# Side-chain changes in a minibinder against an FR47-like protein

Target, an FR47-like protein from Lachnoanaerobaculum (possibly a single domain): MKGHAHFFAWRDGEIIGDVSLSGLPRRMNHRAELGITVLKSEWNKGLGSRLLKMAIEYAKSHGIEIINLEVRSDNFRAIHVYEKFGFRKIGTSFAYFKIGDSYIDFDIIYLDLR

Starting minibinder, 64 residues: MKLTREEAIELAKKAIEQVKERAEKGEDPFNFRPIVPEDPSNAKILDVEEDGGKIIRLFLVEEN

Predicted starting complex, target first:
């Protein structure tokens, strides 16, 4: 795919969740990176799973074969959802963010749609 | 409940503004590559869903 696709969930004047797919350049354009956010008050209502499902269907219809993302290693809620959809862990990027004197590790995960 | 094209674009504008505001406040620390759409003119309504009597609107904005 070229460019970006962004799905929003809107209720009562507020975005309650969103998901994005960003295509990669030329020789990697069979790949996309995914980002997803759900408003904390909307957690555990299935919205995250629904947004992820829509993004995966969009990716399939637009020639994406691999979806990649990075997730905080301590975000077990998000990791559980991704695993339910078939994402698998490649590895951990230790000290991926440095915020002040603290470090945040990220898991690198992927979904193979082939 | 259907939205006109003009209503969908207006909704997308509001959504984009909220996402930008949240990103500026660091409320989306997760997004390794934060990409916020700039042009809502290609907004499409995909689904309308009730949630306890509240309507959830799902819509897509594409940029190439």

The site comprised target strand residues H4 to R11 and E14 to I16, the turn between them, and a helical face bearing L47, R50, L51, M54 and Y58, along with outlying residues such as F97 and F106. All structures and outcomes below are model predictions, plausible but untested by experiment.

The starting design had no reliable placement on the target. Each round mutated the incumbent, the best design up to that point, and was compared with it.

## Round 1: I56->F

Carrying I56->F, the modelled complex appeared about as stable as the incumbent. The new ring, on the binder's second strand, lay against target A9 and L47, but this hydrophobic contact brought no clear advantage. The isoleucine stayed.

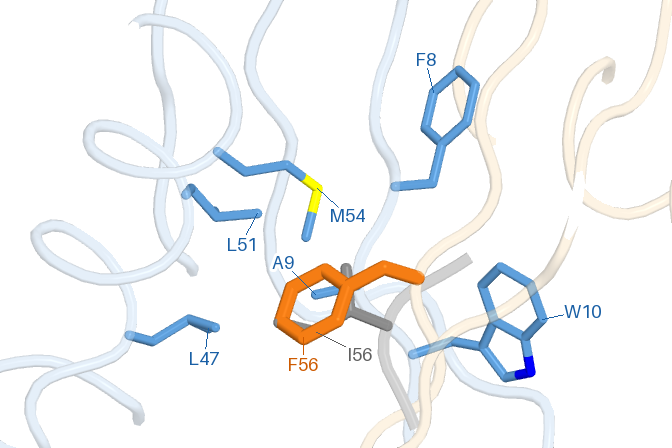
I56->F near target A9, W10 and L47, with the old binder laid onto the new pose, the old side chain gray, the new one orange and target residues blue. Only one of the repeated predictions is pictured each time, with dashes for its possible hydrogen bonds; the text follows the consensus of the predictions, so the two can differ.

## Round 2: R33->F

Judged against the incumbent, the R33->F variant's predicted hold was neither firmer nor looser. Exchanging a charge for an aromatic ring in this binder loop left the pose uncertain, so no contacts could be assigned. The mutation was set aside.

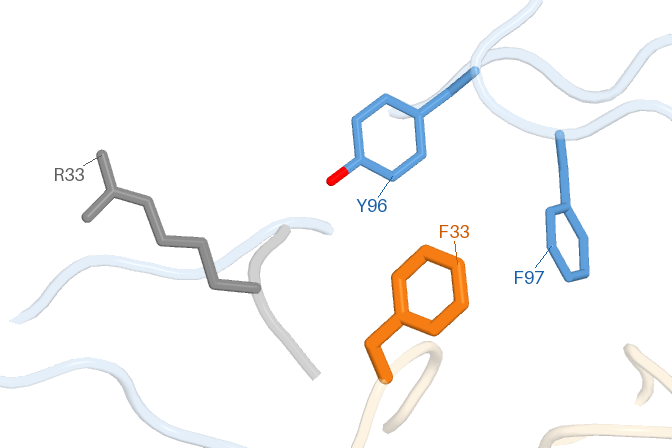
R33->F near target Y96 and F97, with the old binder superimposed on the new pose.

## Round 3: Q18->E

The predicted outcome of Q18->E was a loss of binding. The mutation replaced a neutral amide in the binder's first helix with a carboxylate, which cannot donate hydrogen bonds. Neither design docked convincingly, so contacts could not explain the loss. Q18 was retained.

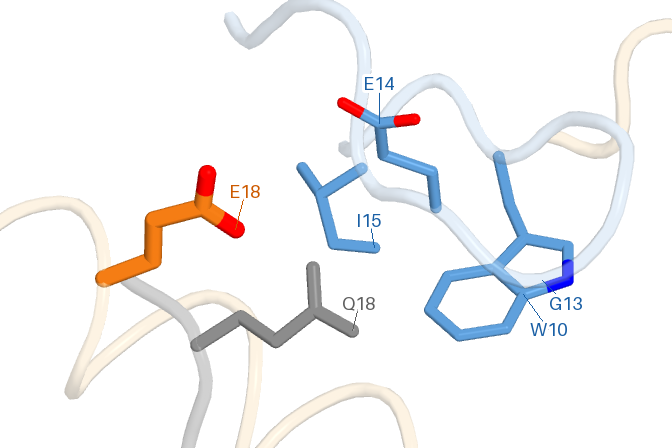
Q18->E with target W10, G13, E14 and I15.

## Round 4: L58->F

With L58->F, the complex was predicted to be far more stable than the incumbent. The leucine design had lacked a settled pose, whereas the phenylalanine, on the second strand, nestled among target A9, L47, R50, L51 and M54. A broad, flat ring probably filled this largely hydrophobic pocket between strand and helix better than leucine could, anchoring the binder. The variant became the incumbent.

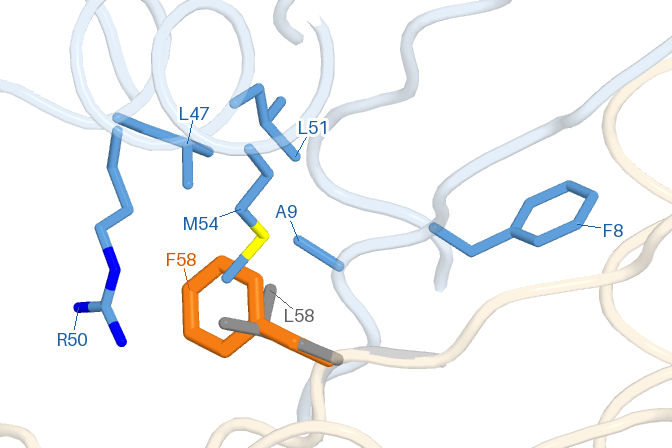
L58->F among target F8, A9, L47, R50, L51 and M54.

## Round 5: Q18->S

Relative to the new incumbent, the Q18->S variant's computed hold was looser. Binder Q18 had rested on target W10, E14 and I15 and hydrogen-bonded to the backbone of G13 and I15. Serine only grazed I15, and a new salt bridge from binder R22 to target D18 did not compensate. Together with round 3, this suggested that the position needed both the reach and the neutral amide of glutamine, which was kept.

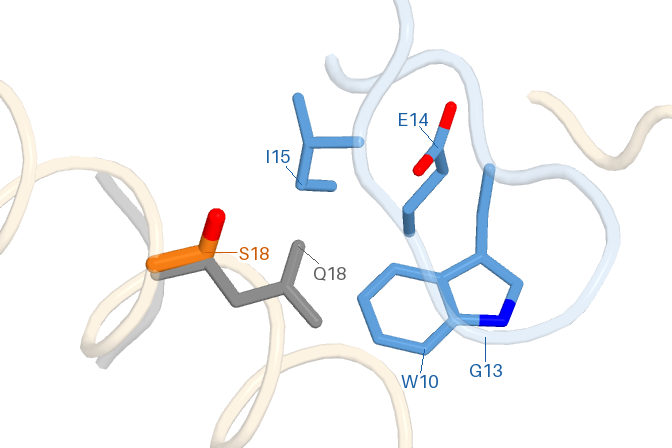
Q18->S beside target W10, G13, E14 and I15.

## Round 6: K14->V/I35->L

K14->V/I35->L resulted in a predicted loss of binding. Binder position 14, in the first helix, still touched target W10, and loop position 35 still touched target H4. Contacts were even added elsewhere, including binder F59 against target I15. The contacts therefore left the loss unexplained, and neither mutation could be singled out. Both were dropped.

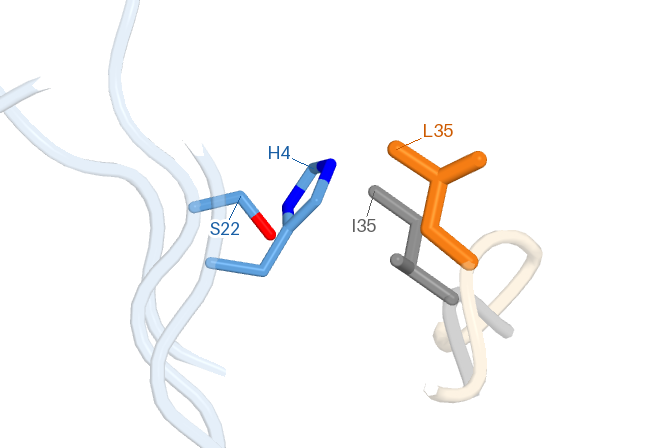
I35->L with target H4 and S22.

## Round 7: R22->A

Carrying R22->A, the modelled complex appeared much less stable than the incumbent. From the first helix, the arginine had formed a salt bridge with target E14, lain against I15 and hydrogen-bonded to its backbone. Alanine made no lasting contact, and binder A15 and Q18 also lost their packing against target W10. The long arginine apparently held this part of the helix against the target, a role that new loop contacts could not replace. R22 stayed.

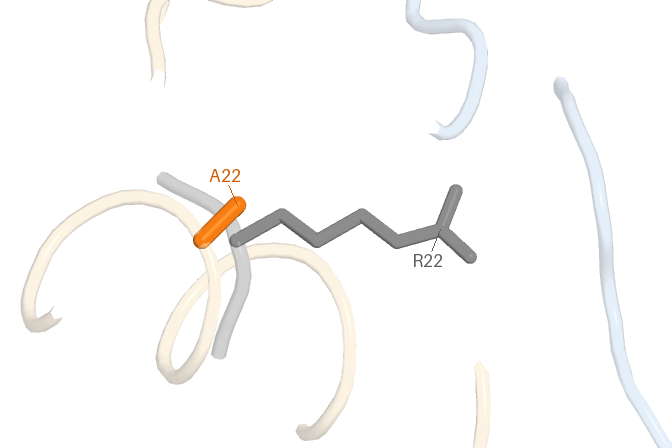
R22->A, with the old binder laid onto the new pose and no target residue near enough to draw.

## Round 8: F59->Y/E63->Q

Judged against the incumbent, the F59->Y/E63->Q variant's predicted hold was far looser. Both second-strand positions kept their backbone hydrogen bonds, 59 to target F8 and 63 to target H4. The tyrosine touched target W10 as well as F8, while binder Q18 lost its packing on W10. The added hydroxyl may have disturbed this aromatic cluster, but its effect could not be separated from removing the charge at 63. Neither mutation was kept.

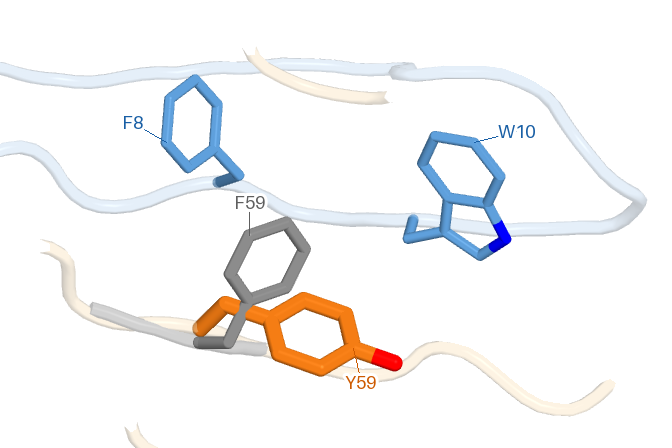
F59->Y against target F8 and W10.

## Round 9: R57->Y

The computed outcome of R57->Y was a gain in binding. The second-strand arginine had met target W10 only through a hydrogen bond between backbones. Tyrosine preserved that bond and added side-chain packing against W10, so the gain plausibly came from covering more of the tryptophan with an aromatic ring. This variant, now carrying Y57 and F58, became the incumbent.

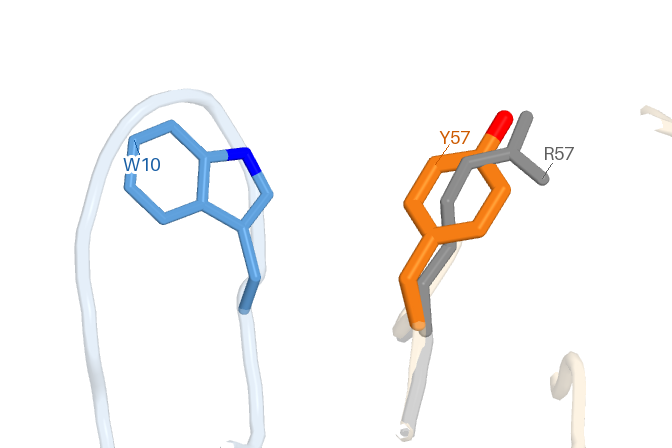
R57->Y beside target W10.

## Round 10: F32->Q

With F32->Q, the complex was predicted to be about as stable as the incumbent. The loop phenylalanine had lain against target E70, Y96, F97 and F106, whereas glutamine merely brushed Y96. The salt bridge from binder R22 to target E14 also disappeared, while binder Q18 gained packing on target I15. Neither the ring's contacts nor that salt bridge therefore seemed essential. The incumbent stood.

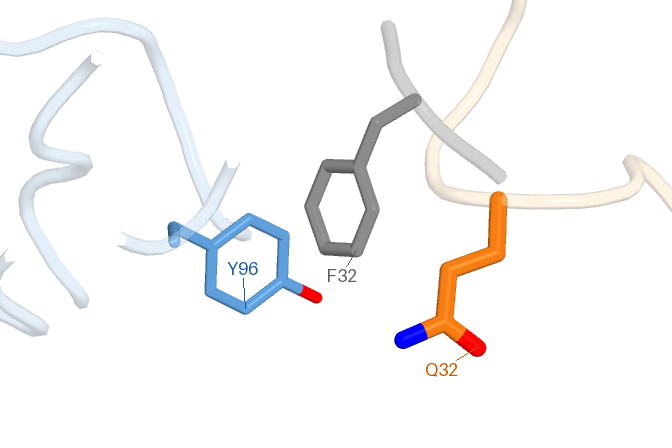
F32->Q near target Y96, with the old binder superimposed on the new pose.

## Round 11: A15->V

Compared with the incumbent, the A15->V variant had a looser modelled hold. Like alanine, valine at this first-helix position touched target F8, W10 and I15, but binder V19 lost contact with F8 and binder R22 lost its salt bridge to target E14. The space probably suited a methyl group, with the branched valine nudging the helix out of place. A15 was retained.

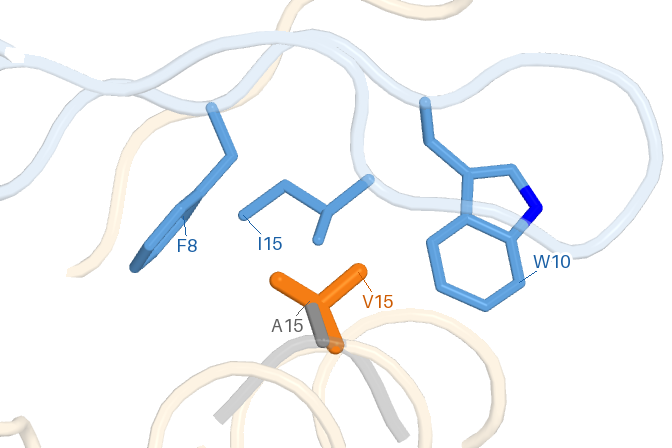
A15->V among target F8, W10 and I15.

## Round 12: F32->L/F59->W

F32->L/F59->W brought a large predicted loss of binding. Leucine in the binder loop kept only the contact with target Y96, while tryptophan on the second strand maintained the backbone bond and packing with target F8. Since position 32 had tolerated glutamine, the bulkier ring at 59 was the likelier cause, in keeping with round 8. Neither round tested position 59 alone, however. Both mutations were discarded.

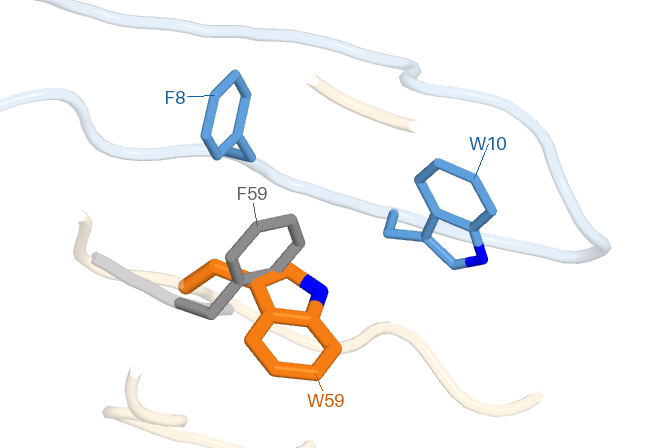
F59->W against target F8 and W10.

## Round 13: T4->S/A43->V

Carrying T4->S/A43->V, the modelled complex appeared more stable than the incumbent. Neither binder position, 4 in a loop or 43 in the first strand, made lasting contact with the target before or after. Elsewhere, binder Q18 gained packing on target I15 and binder F59 on target W10, while some loop contacts lapsed. The effect was presumably indirect, perhaps through valine's preference for strands, but neither mutation could be credited alone. Both were carried forward.

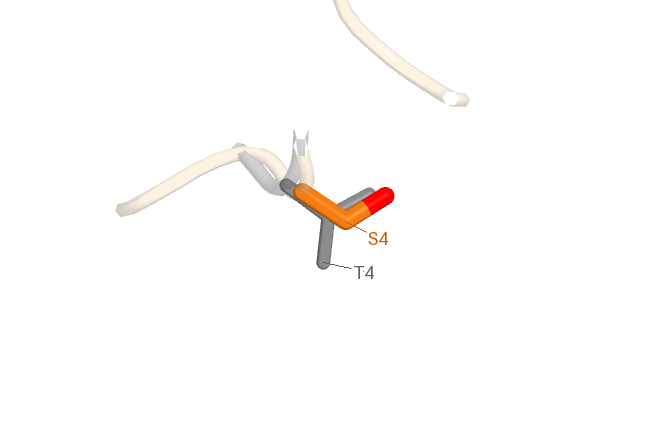
T4->S, with no target residue close enough to be shown.

## Round 14: V36->F

Judged against the incumbent, the V36->F variant's computed hold was much looser. The loop valine had only skimmed target H4, and phenylalanine found no steady partner on the target. The binder shifted, losing the packing of its L11 and K14 on target W10 and of its A15 on target F8. The larger ring may have disrupted the binder's own packing and displaced the first helix. V36 stayed.

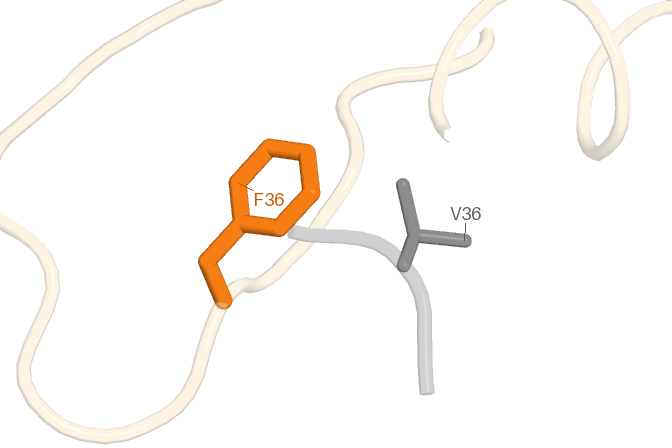
V36->F, with the old binder laid onto the new pose and no target residue within drawing range.

## Round 15: E62->N

The predicted outcome of E62->N was no real change in binding. The second-strand glutamate had touched and hydrogen-bonded to target Y58. Asparagine kept the hydrogen bond and packed against target A5 instead, suggesting that a polar partner for the tyrosine sufficed, charged or not. The incumbent was unchanged.

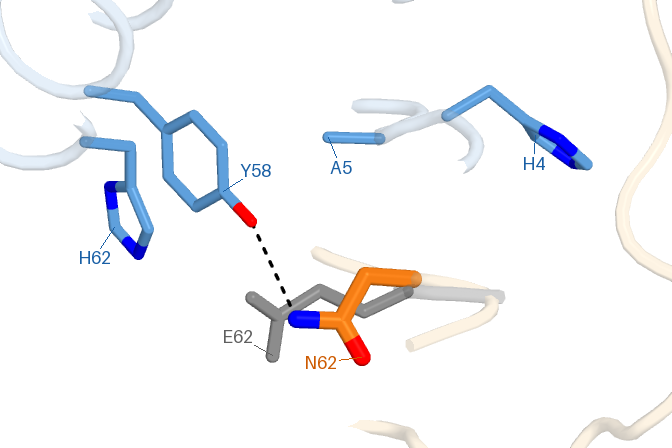
E62->N with target H4, A5, Y58 and H62.

## Round 16: A15->E/E63->D

With A15->E/E63->D, the complex was predicted to be far less stable than the incumbent. Binder D63 kept the backbone bond to target H4. Binder E15 still touched target F8 and I15, but lost W10 and came close to the like-charged target D18. The pose shifted, pulling binder K14 and Q18 off W10. A larger, charged residue in this snug hydrophobic spot was the probable cause, consistent with round 11, although D63 may have contributed. Neither mutation was adopted.

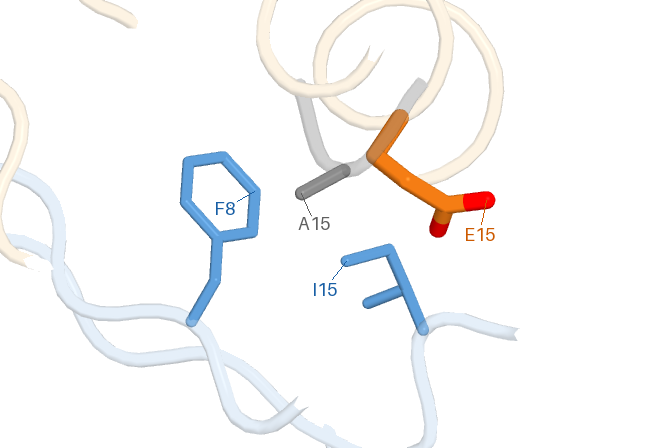
A15->E near target F8 and I15, with the old binder superimposed on the new pose.

## Round 17: F58->E

Relative to the incumbent, the F58->E variant's predicted hold was far looser. The phenylalanine had occupied the pocket formed by target A9, L47, R50, L51 and M54, and with glutamate the binder no longer had a reliable pose. Burying a carboxylate there was presumably too costly, even beside R50. With both leucine and glutamate faring poorly, the pocket appeared to favor an aromatic ring. F58 was retained.

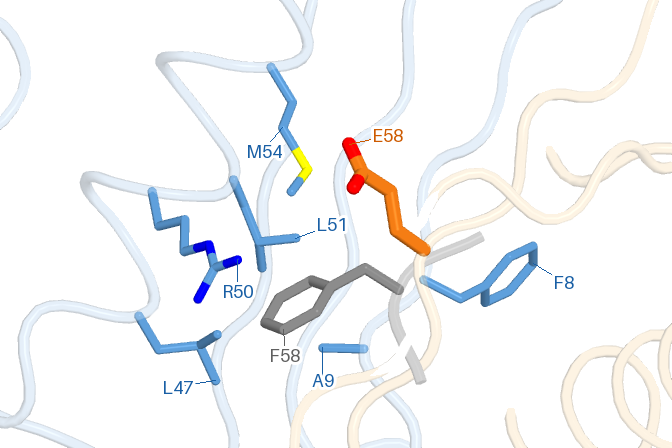
F58->E with target A9, L47, R50, L51 and M54, the variant laid onto the earlier design's pose.

## Round 18: K54->R

K54->R produced no real change in predicted binding. Both second-strand side chains lay against target R11 and D12 and formed a salt bridge with D12. Arginine also placed its positive charge near target R11, which may have offset any benefit. The lysine stayed.

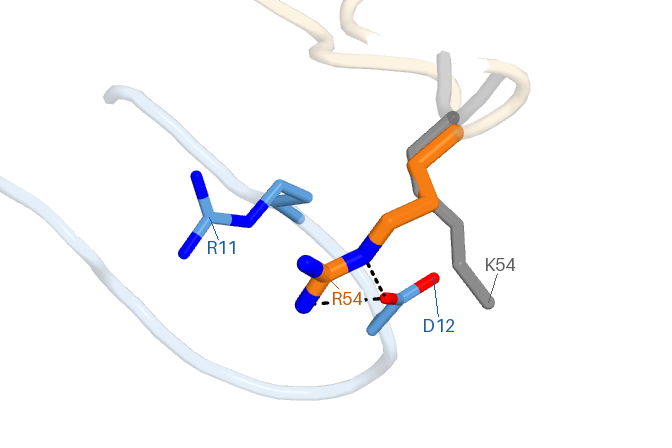
K54->R beside target R11 and D12.

## The final design

The best design, from round 13, carried T4->S/A43->V/R57->Y/L58->F. It had a confidently modelled interface and was predicted to bind far better than the start.

Final sequence: MKLSREEAIELAKKAIEQVKERAEKGEDPFNFRPIVPEDPSNVKILDVEEDGGKIIYFFLVEEN

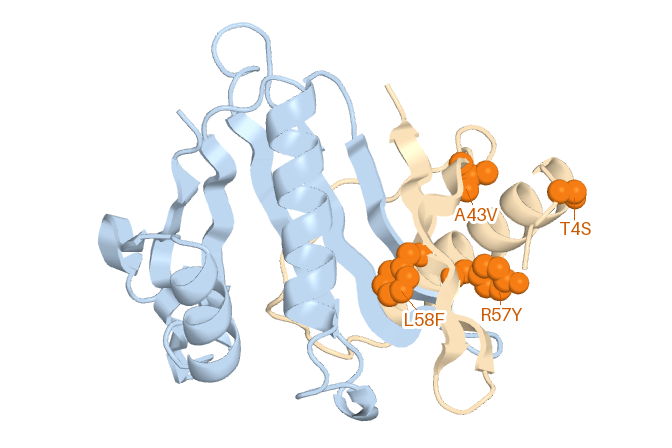
The whole final complex, with the target pale blue, the binder pale orange and side chains that differ from the start as orange spheres.

## What the target wants from a binder

The predictions favored a binder strand paired with the target's, with binder positions 57, 59, 61 and 63 making backbone hydrogen bonds to target W10, F8, H6 and H4. The key side chain was a phenylalanine at 58, filling the pocket beside target L47, L51 and M54. On the strand's other face, tyrosine at 57 covered target W10, and phenylalanine at 59 lay against F8 and W10.

On the binder's first helix, the predictions favored a small alanine at 15, a glutamine at 18 reaching the backbone of target G13 and I15, and an arginine at 22 engaging I15. At the rim, binder D47 and E49 paired with target R50, and binder D51 with target R11, though these were never varied. Position 54 accepted either lysine or arginine opposite target D12, position 62 an acid or an amide, and position 32 a glutamine.

The predictions disfavored leucine or a negative charge at 58, larger residues at 15, shortening 18 or 22, an acid at 18 and a bulky ring at 36. Enlarging the ring at 59 also looked unfavorable, although that evidence came only from paired mutations.